The target is 7,8-dihydroneopterin aldolase from a Bacteroidales bacterium.

Target sequence: MKSKIILSGMEFYAFHGCYNEEKEIGTRFKVDVVLRGDFEKAAKRDDLSQTVNYQSVYNDIKQIMSKSANIIESVAYQIIKTLKDKYPLVEKVEVTVYKLNPSLGGKTAWVAVELKS

Starting nanobody, numbered sequentially along the chain: QVQLVESGGGSVQAGGSLRLSCAASGVVDNIVAMGWFRQAPGKQREFVAAIDVLTGATYYADSVKGRFTITRDNAKNTMYLQMDSLKPEDTAVYYCNAVRPKDDYDDDHYWGQGTQVTVSS

A model of the two together, with the target as the first chain:
Amino acid sequence: MKSKIILSGMEFYAFHGCYNEEKEIGTRFKVDVVLRGDFEKAAKRDDLSQTVNYQSVYNDIKQIMSKSANIIESVAYQIIKTLKDKYPLVEKVEVTVYKLNPSLGGKTAWVAVELKS
Amino acid sequence: QVQLVESGGGSVQAGGSLRLSCAASGVVDNIVAMGWFRQAPGKQREFVAAIDVLTGATYYADSVKGRFTITRDNAKNTMYLQMDSLKPEDTAVYYCNAVRPKDDYDDDHYWGQGTQVTVSS
């Protein structure tokens, strides 16, 4: 059975993609993560060892988001790398990092980078 | 509305310390970030430090990293900036900033009136 674990709408205030500190006051970010794998054994057996602890995943993402990066592609890459390395039951990771209200010279709701492993 | 009141500014000799406070009042339950900016005469306002209220993550400009520490007392809605090893280059008006979401994507930014910090040789 193909299955997924979804962490959606995780919110952070951070300083990714800031090239001029005098003009940047930080901004809100949102992160969506999908972890793909086979979690059927965990479901049938009610067994935590056969699945991924989503609290642990959130804490990993929180740690990554707290370290400022020059571009949001690097943030998304670090999330994928960390989650694949740490959670062997995960076969594929999909990450979307949104920078809300970006400074593009006009009104834009967000810019986002999506990476898939 | 959010009102911000800074305190703790003053004059100090190089190498000294100061502690700034910023008390937030009004509609404070939705504040997501607070921070400090500074502006020296003839210069643009620049970022100093910030704290993500939800996660506790802290951020510092390179020029103050290791010398300044930002903290927040959630119960009092008060943010502090401990400034150690002060240099004449730190002389500026320091502004408190708070960020409150307006909707799903837009934020409101609130600013204090500023407090003068003067560091003499």

Structures and binding changes alike are computed rather than measured, with each outcome reflecting how a structure prediction model rates the variant's interface.

## Variant 1: D103I

In the starting design, our first reference, the backbone of CDR3 residue Asp103 hydrogen-bonds to target Arg28. What happens with isoleucine here?

Prediction: The variant ranks far worse, and the model cannot place it reliably. A branched, hydrophobic side chain may disturb this polar loop.

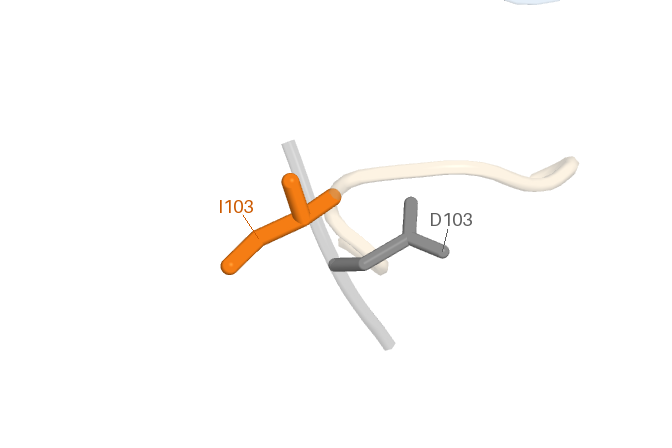
D103I on the reference pose, with the old side chain gray, the new one orange and no target residue (blue in other close-ups) near enough to draw. Each close-up shows one of several predicted models, with close polar atoms joined by dashes; the text goes by what most predictions agree on, which may be fewer bonds.

## Variant 2: D104I

The next CDR3 residue, Asp104, also hydrogen-bonds to target Arg28 through its backbone. How does isoleucine fare in its place?

Prediction: It is far inferior by the score, with no dependable binding mode. Since the original bond uses the backbone, the cause may lie in loop shape or lost negative charge.

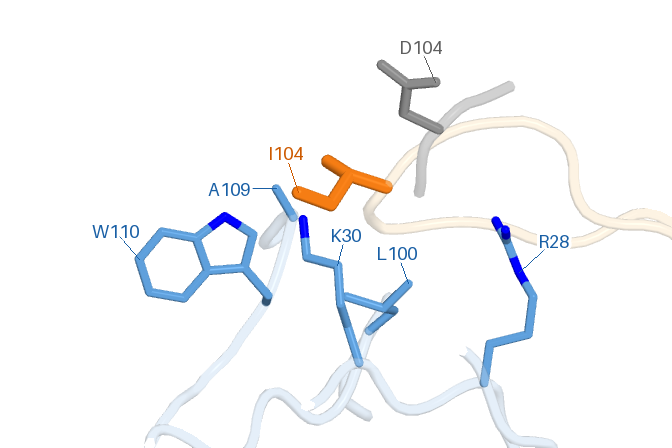
D104I on the reference pose, with target Arg28, Lys30, Leu100, Ala109 and Trp110.

## Variant 3: D52E

Asp52 in CDR2 lies against target Tyr13 and hydrogen-bonds to its backbone. What does glutamate, one carbon longer, do?

Prediction: A weaker binder is expected, and its placement is uncertain. The charge is unchanged, so the bond probably depends on aspartate's exact reach.

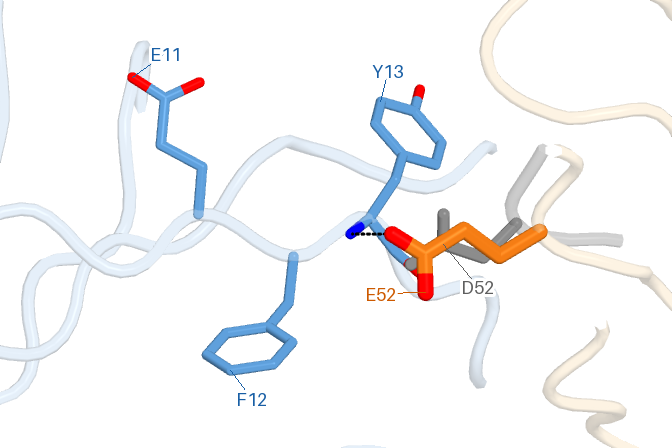
D52E with target Glu11, Phe12 and Tyr13.

## Variant 4: D107E

Asp107 in CDR3 rests against target Arg28 and forms a salt bridge with it. How does the same lengthening play out here?

Prediction: The variant ranks worse and yields no trustworthy complex. Glutamate can pair with arginine, but its extra length may not fit this spot.

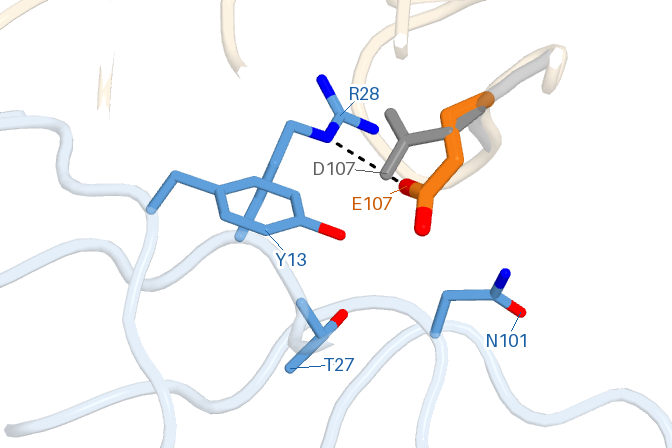
D107E with target Tyr13, Thr27, Arg28 and Asn101.

## Variant 5: A57I

Ala57 in CDR2 only grazes Ser66, on a target helix. What is the effect of the larger isoleucine?

Prediction: It is superior by the score and becomes the reference. Ile57 packs against both Lys62 and Ser66 of the target. It likely fills space that alanine leaves empty, with lysine's hydrocarbon stem offering a nonpolar partner.

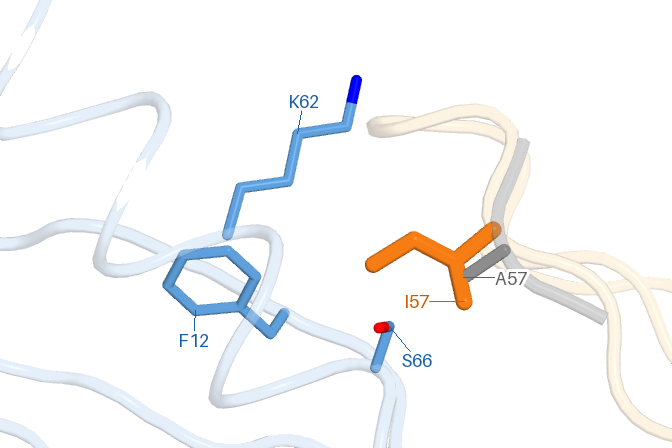
A57I with target Phe12, Lys62 and Ser66.

## Variant 6: D103G

Binder Asp103 still makes its backbone hydrogen bond to target Arg28. What if glycine removes the side chain altogether?

Prediction: The ranking is about level, so the reference stands. Gly103 only brushes Arg28, suggesting that neither the acid nor that bond is essential. Isoleucine's penalty therefore more likely comes from its bulk or hydrophobicity.

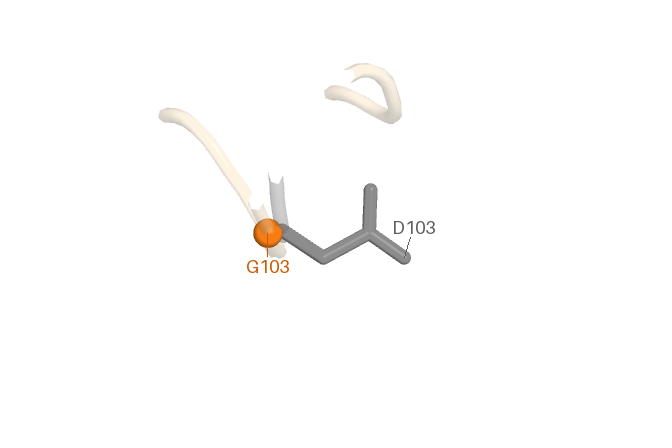
D103G, with no target residue near enough to draw.

## Variant 7: H109Y

His109 in CDR3 sits against target Ile25. How does tyrosine's larger ring compare?

Prediction: The variant is expected to be a weaker binder. Tyr109 still contacts Ile25, and binder Tyr105 gains a backbone hydrogen bond to target Asn101, so the contacts do not explain the decline.

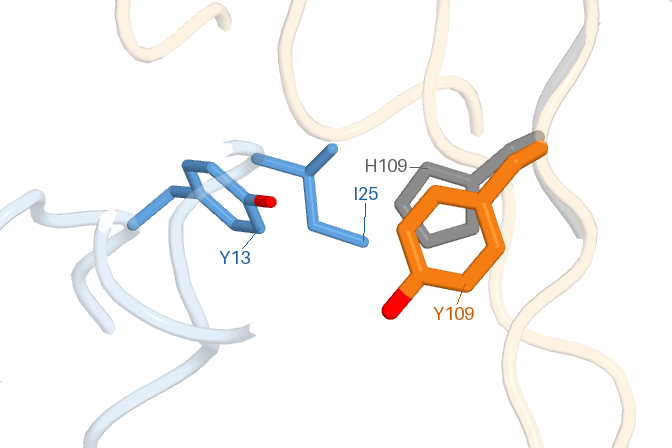
H109Y with target Tyr13 and Ile25.

## Variant 8: P101S

Pro101 in CDR3 leans on target Arg28. What follows from swapping its ring for serine's hydroxyl?

Prediction: The change is inferior by the score. Ser101 hydrogen-bonds to Arg28, but this apparently fails to repay the loss of proline's packing and its stiffening of the loop.

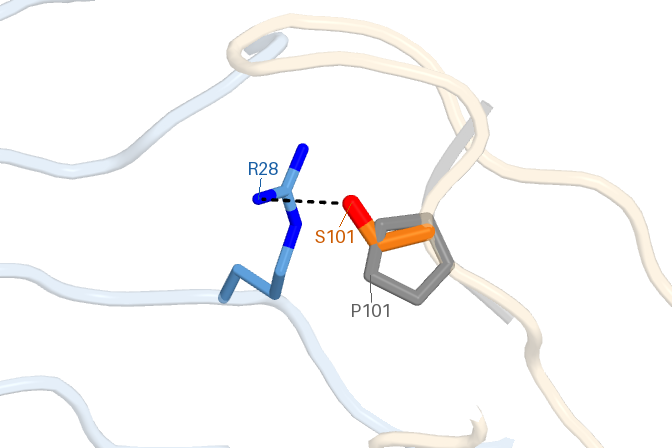
P101S with target Arg28.

## Variant 9: Y59F

Tyr59 in CDR2 hydrogen-bonds to the backbone of target Tyr13 and covers target Ala14 and Phe15. What happens with phenylalanine, which lacks the hydroxyl?

Prediction: It ranks worse. Phe59 keeps both packing partners and adds target Ser66, but the hydrogen bond is gone. That bond seems to be worth more than the extra contact.

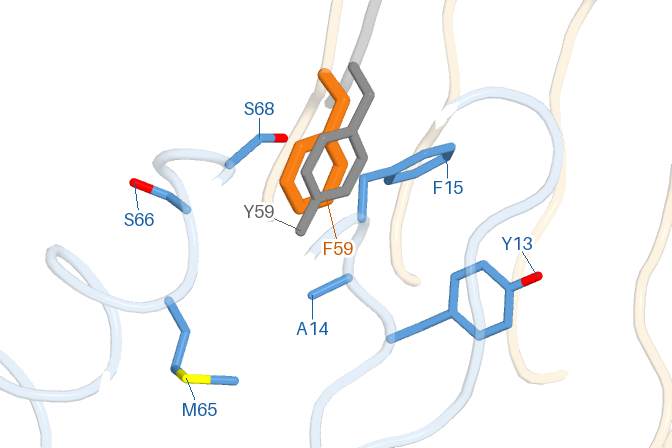
Y59F with target Tyr13, Ala14, Phe15, Met65, Ser66 and Ser68.

## Variant 10: V99P

Val99, near the start of CDR3, contacts target Tyr13. How does proline do here?

Prediction: A much weaker binder is expected, and no convincing pose emerges. Proline restricts the backbone and lacks an amide hydrogen, so it may distort the base of the loop.

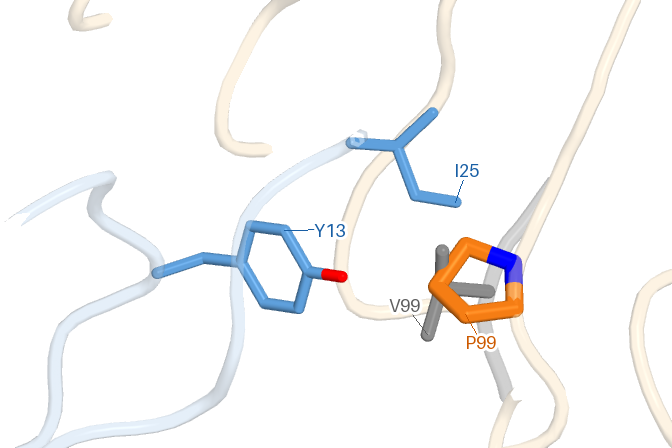
V99P on the reference pose, with target Tyr13 and Ile25.

## Variant 11: L54N

Leu54 in CDR2 makes only glancing contact with target Glu11. What does the polar asparagine do?

Prediction: The variant ranks better and is the new reference, carrying Ile57 with it. Asn54 hydrogen-bonds to the backbone of Glu11. The gain plausibly comes from replacing an underused hydrophobic group with an amide that can engage the target's strand.

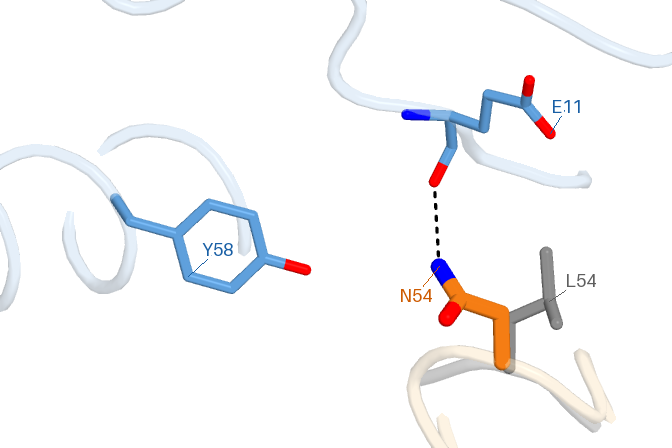
L54N with target Glu11 and Tyr58.

## Variant 12: H109R

Binder His109 continues to rest on target Ile25. What comes of a long, positively charged arginine?

Prediction: The score is essentially unchanged, and histidine stays. Arg109 keeps the Ile25 contact and adds hydrogen bonds to target Tyr13 and the backbone of target Gly26. The cost of immobilizing and desolvating arginine may cancel their benefit.

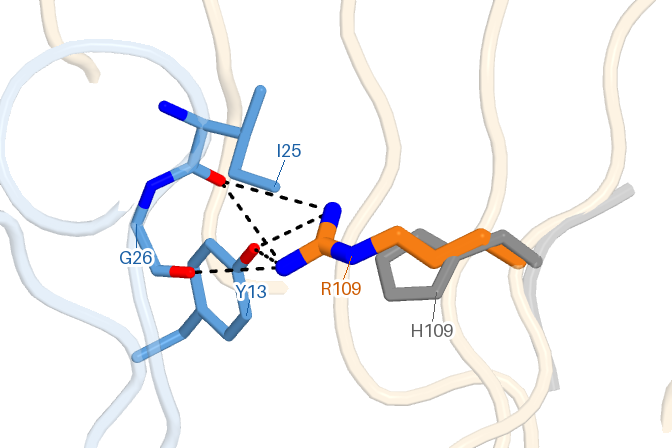
H109R with target Tyr13, Ile25 and Gly26.

## Variant 13: D103S

In the current reference, binder Asp103 just skims target Arg28 and Asn101. How does serine compare?

Prediction: The two rank about equally, and aspartate is retained. Ser103 has only slight contact with Arg28. Together with glycine and isoleucine, this suggests a peripheral position that accepts small or polar residues.

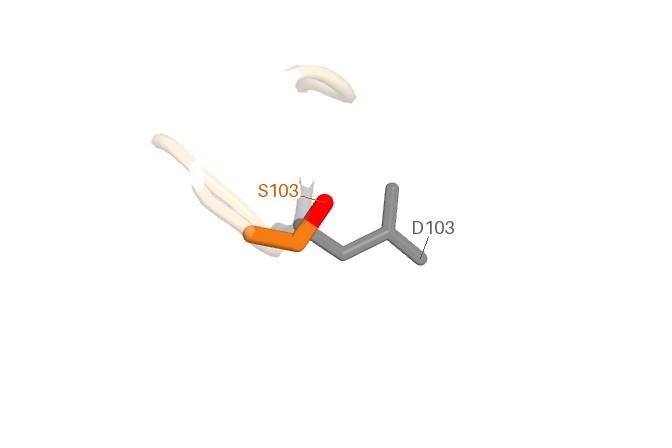
D103S, with no target residue near enough to draw.

## Variant 14: I57T

Binder Ile57 spans target Lys62 and Ser66. What happens with threonine, also branched but smaller and polar?

Prediction: It is inferior by the score. Thr57 holds on to Ser66 but loses Lys62. Alanine also falls short of that lysine, which supports the idea that isoleucine's nonpolar reach is what helps.

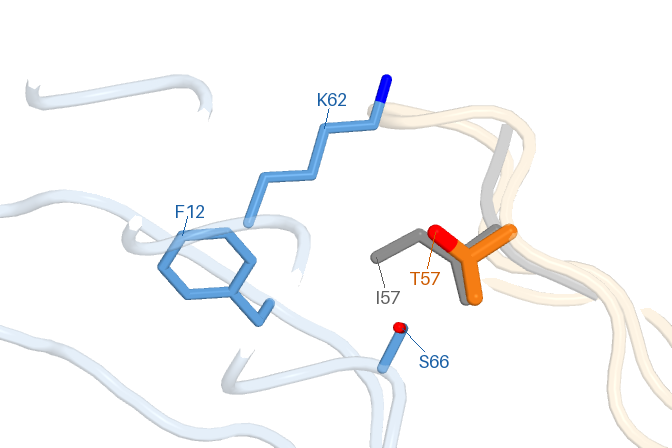
I57T with target Phe12, Lys62 and Ser66.

## Variant 15: D107R

Binder Asp107 now hydrogen-bonds to target Asn101, besides packing and forming a salt bridge with target Arg28. What does reversing its charge do?

Prediction: The variant ranks far worse, with no reliable docking arrangement. Arginine probably both crowds and repels Arg28. The smaller penalty for glutamate fits a need for negative charge as well as short length.

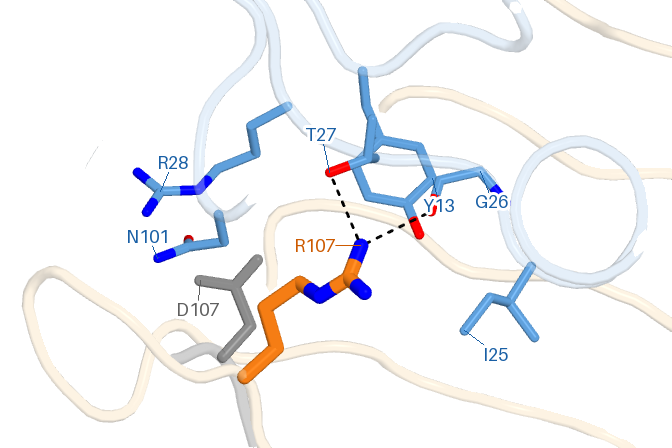
D107R with target Tyr13, Ile25, Gly26, Thr27, Arg28 and Asn101.

## Variant 16: Y59V

Binder Tyr59 bonds to the target's Tyr13 backbone and lies across its Ala14 and Phe15. How does the compact valine fare?

Prediction: It is expected to be a much weaker binder. Val59 keeps only Phe15, and a new contact between binder Val32 and target Tyr13 does not compensate. The drop exceeds phenylalanine's, suggesting that ring and hydroxyl both contribute.

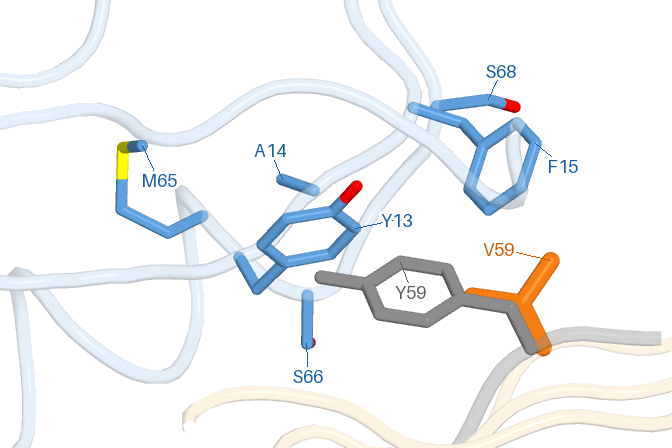
Y59V with target Tyr13, Ala14, Phe15, Met65, Ser66 and Ser68.

## Variant 17: D52S

Binder Asp52 still packs against target Tyr13 and bonds to its backbone. What if it is shortened to a neutral serine?

Prediction: The result is far inferior by the score. Ser52 hardly reaches Tyr13, and the hydrogen bond disappears. Binder Thr55 also loses its packing with target Phe12, as do binder Val32 and Asp107 with target Arg28. With glutamate also unfavorable, aspartate appears to have the right length to hold the wider interface in register.

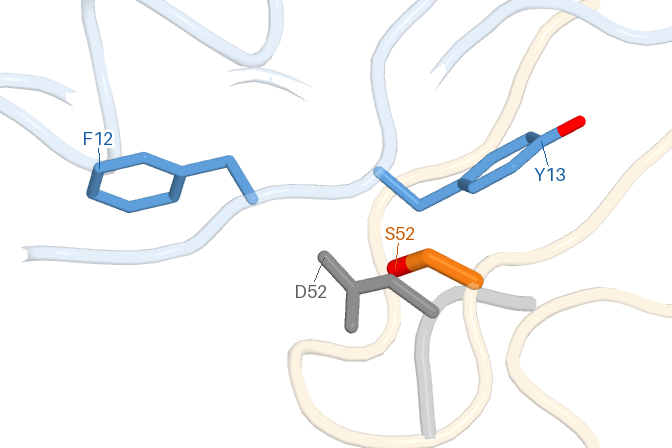
D52S with target Phe12 and Tyr13.

## Variant 18: V99Y

Binder Val99 touches target Tyr13. What is the effect of a large aromatic tyrosine?

Prediction: It ranks about the same, so valine remains. Tyr99 contacts target Tyr13, Thr27 and Arg28, and binder Tyr105 gains a backbone hydrogen bond to target Asn101. However, binder Ala50, Tyr59 and Asp107 lose packing with target Phe15, Ala14 and Arg28, respectively. The gains and losses seem to cancel.

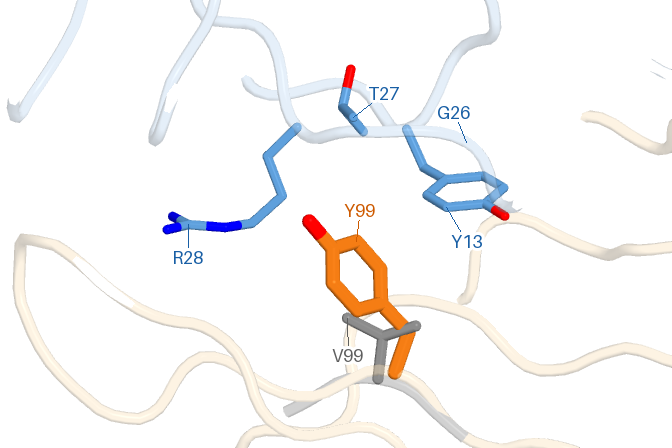
V99Y with target Tyr13, Gly26, Thr27 and Arg28.

## What this target wants

The best design is variant 11, which combines A57I and L54N. It ranks far better than the start, although its predicted interface is only moderately confident.

Final sequence: QVQLVESGGGSVQAGGSLRLSCAASGVVDNIVAMGWFRQAPGKQREFVAAIDVNTGITYYADSVKGRFTITRDNAKNTMYLQMDSLKPEDTAVYYCNAVRPKDDYDDDHYWGQGTQVTVSS

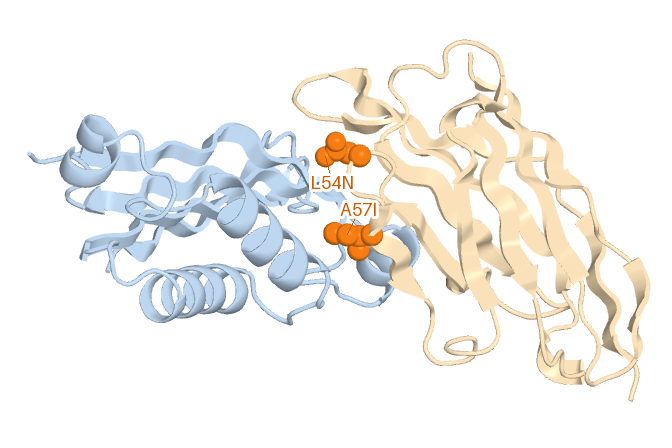
The final complex, with the target pale blue, the binder pale orange and the changed side chains as orange spheres.

The predictions favor CDR2 side chains that hydrogen-bond to the backbone of the target's Glu11 to Ala14 strand. Binder Asp52 and Tyr59 engage Tyr13, and Asn54 engages Glu11. Beside them, binder position 57 prefers a hydrophobic residue long enough to reach Lys62 on the target's helix.

Around target Arg28, the model favors a short acid at binder position 107 and proline at 101, and prefers aspartate to isoleucine at 104. Framework residues Phe37 and Phe47 pack against the target patch of Phe15, Glu24 and Ile25, though no variant tests them.

There is some freedom in the binder at 103 (glycine or serine), 99 (tyrosine) and 109 (arginine), but no predicted gain. The predictions argue against resizing Asp52 or Asp107, reversing the charge at 107, and trimming Tyr59 or Ile57. They also disfavor isoleucine at 103, proline at 99 and tyrosine at 109. Extra contacts alone do not ensure a better ranking: the changes that help here turn a marginal contact into close packing or a hydrogen bond.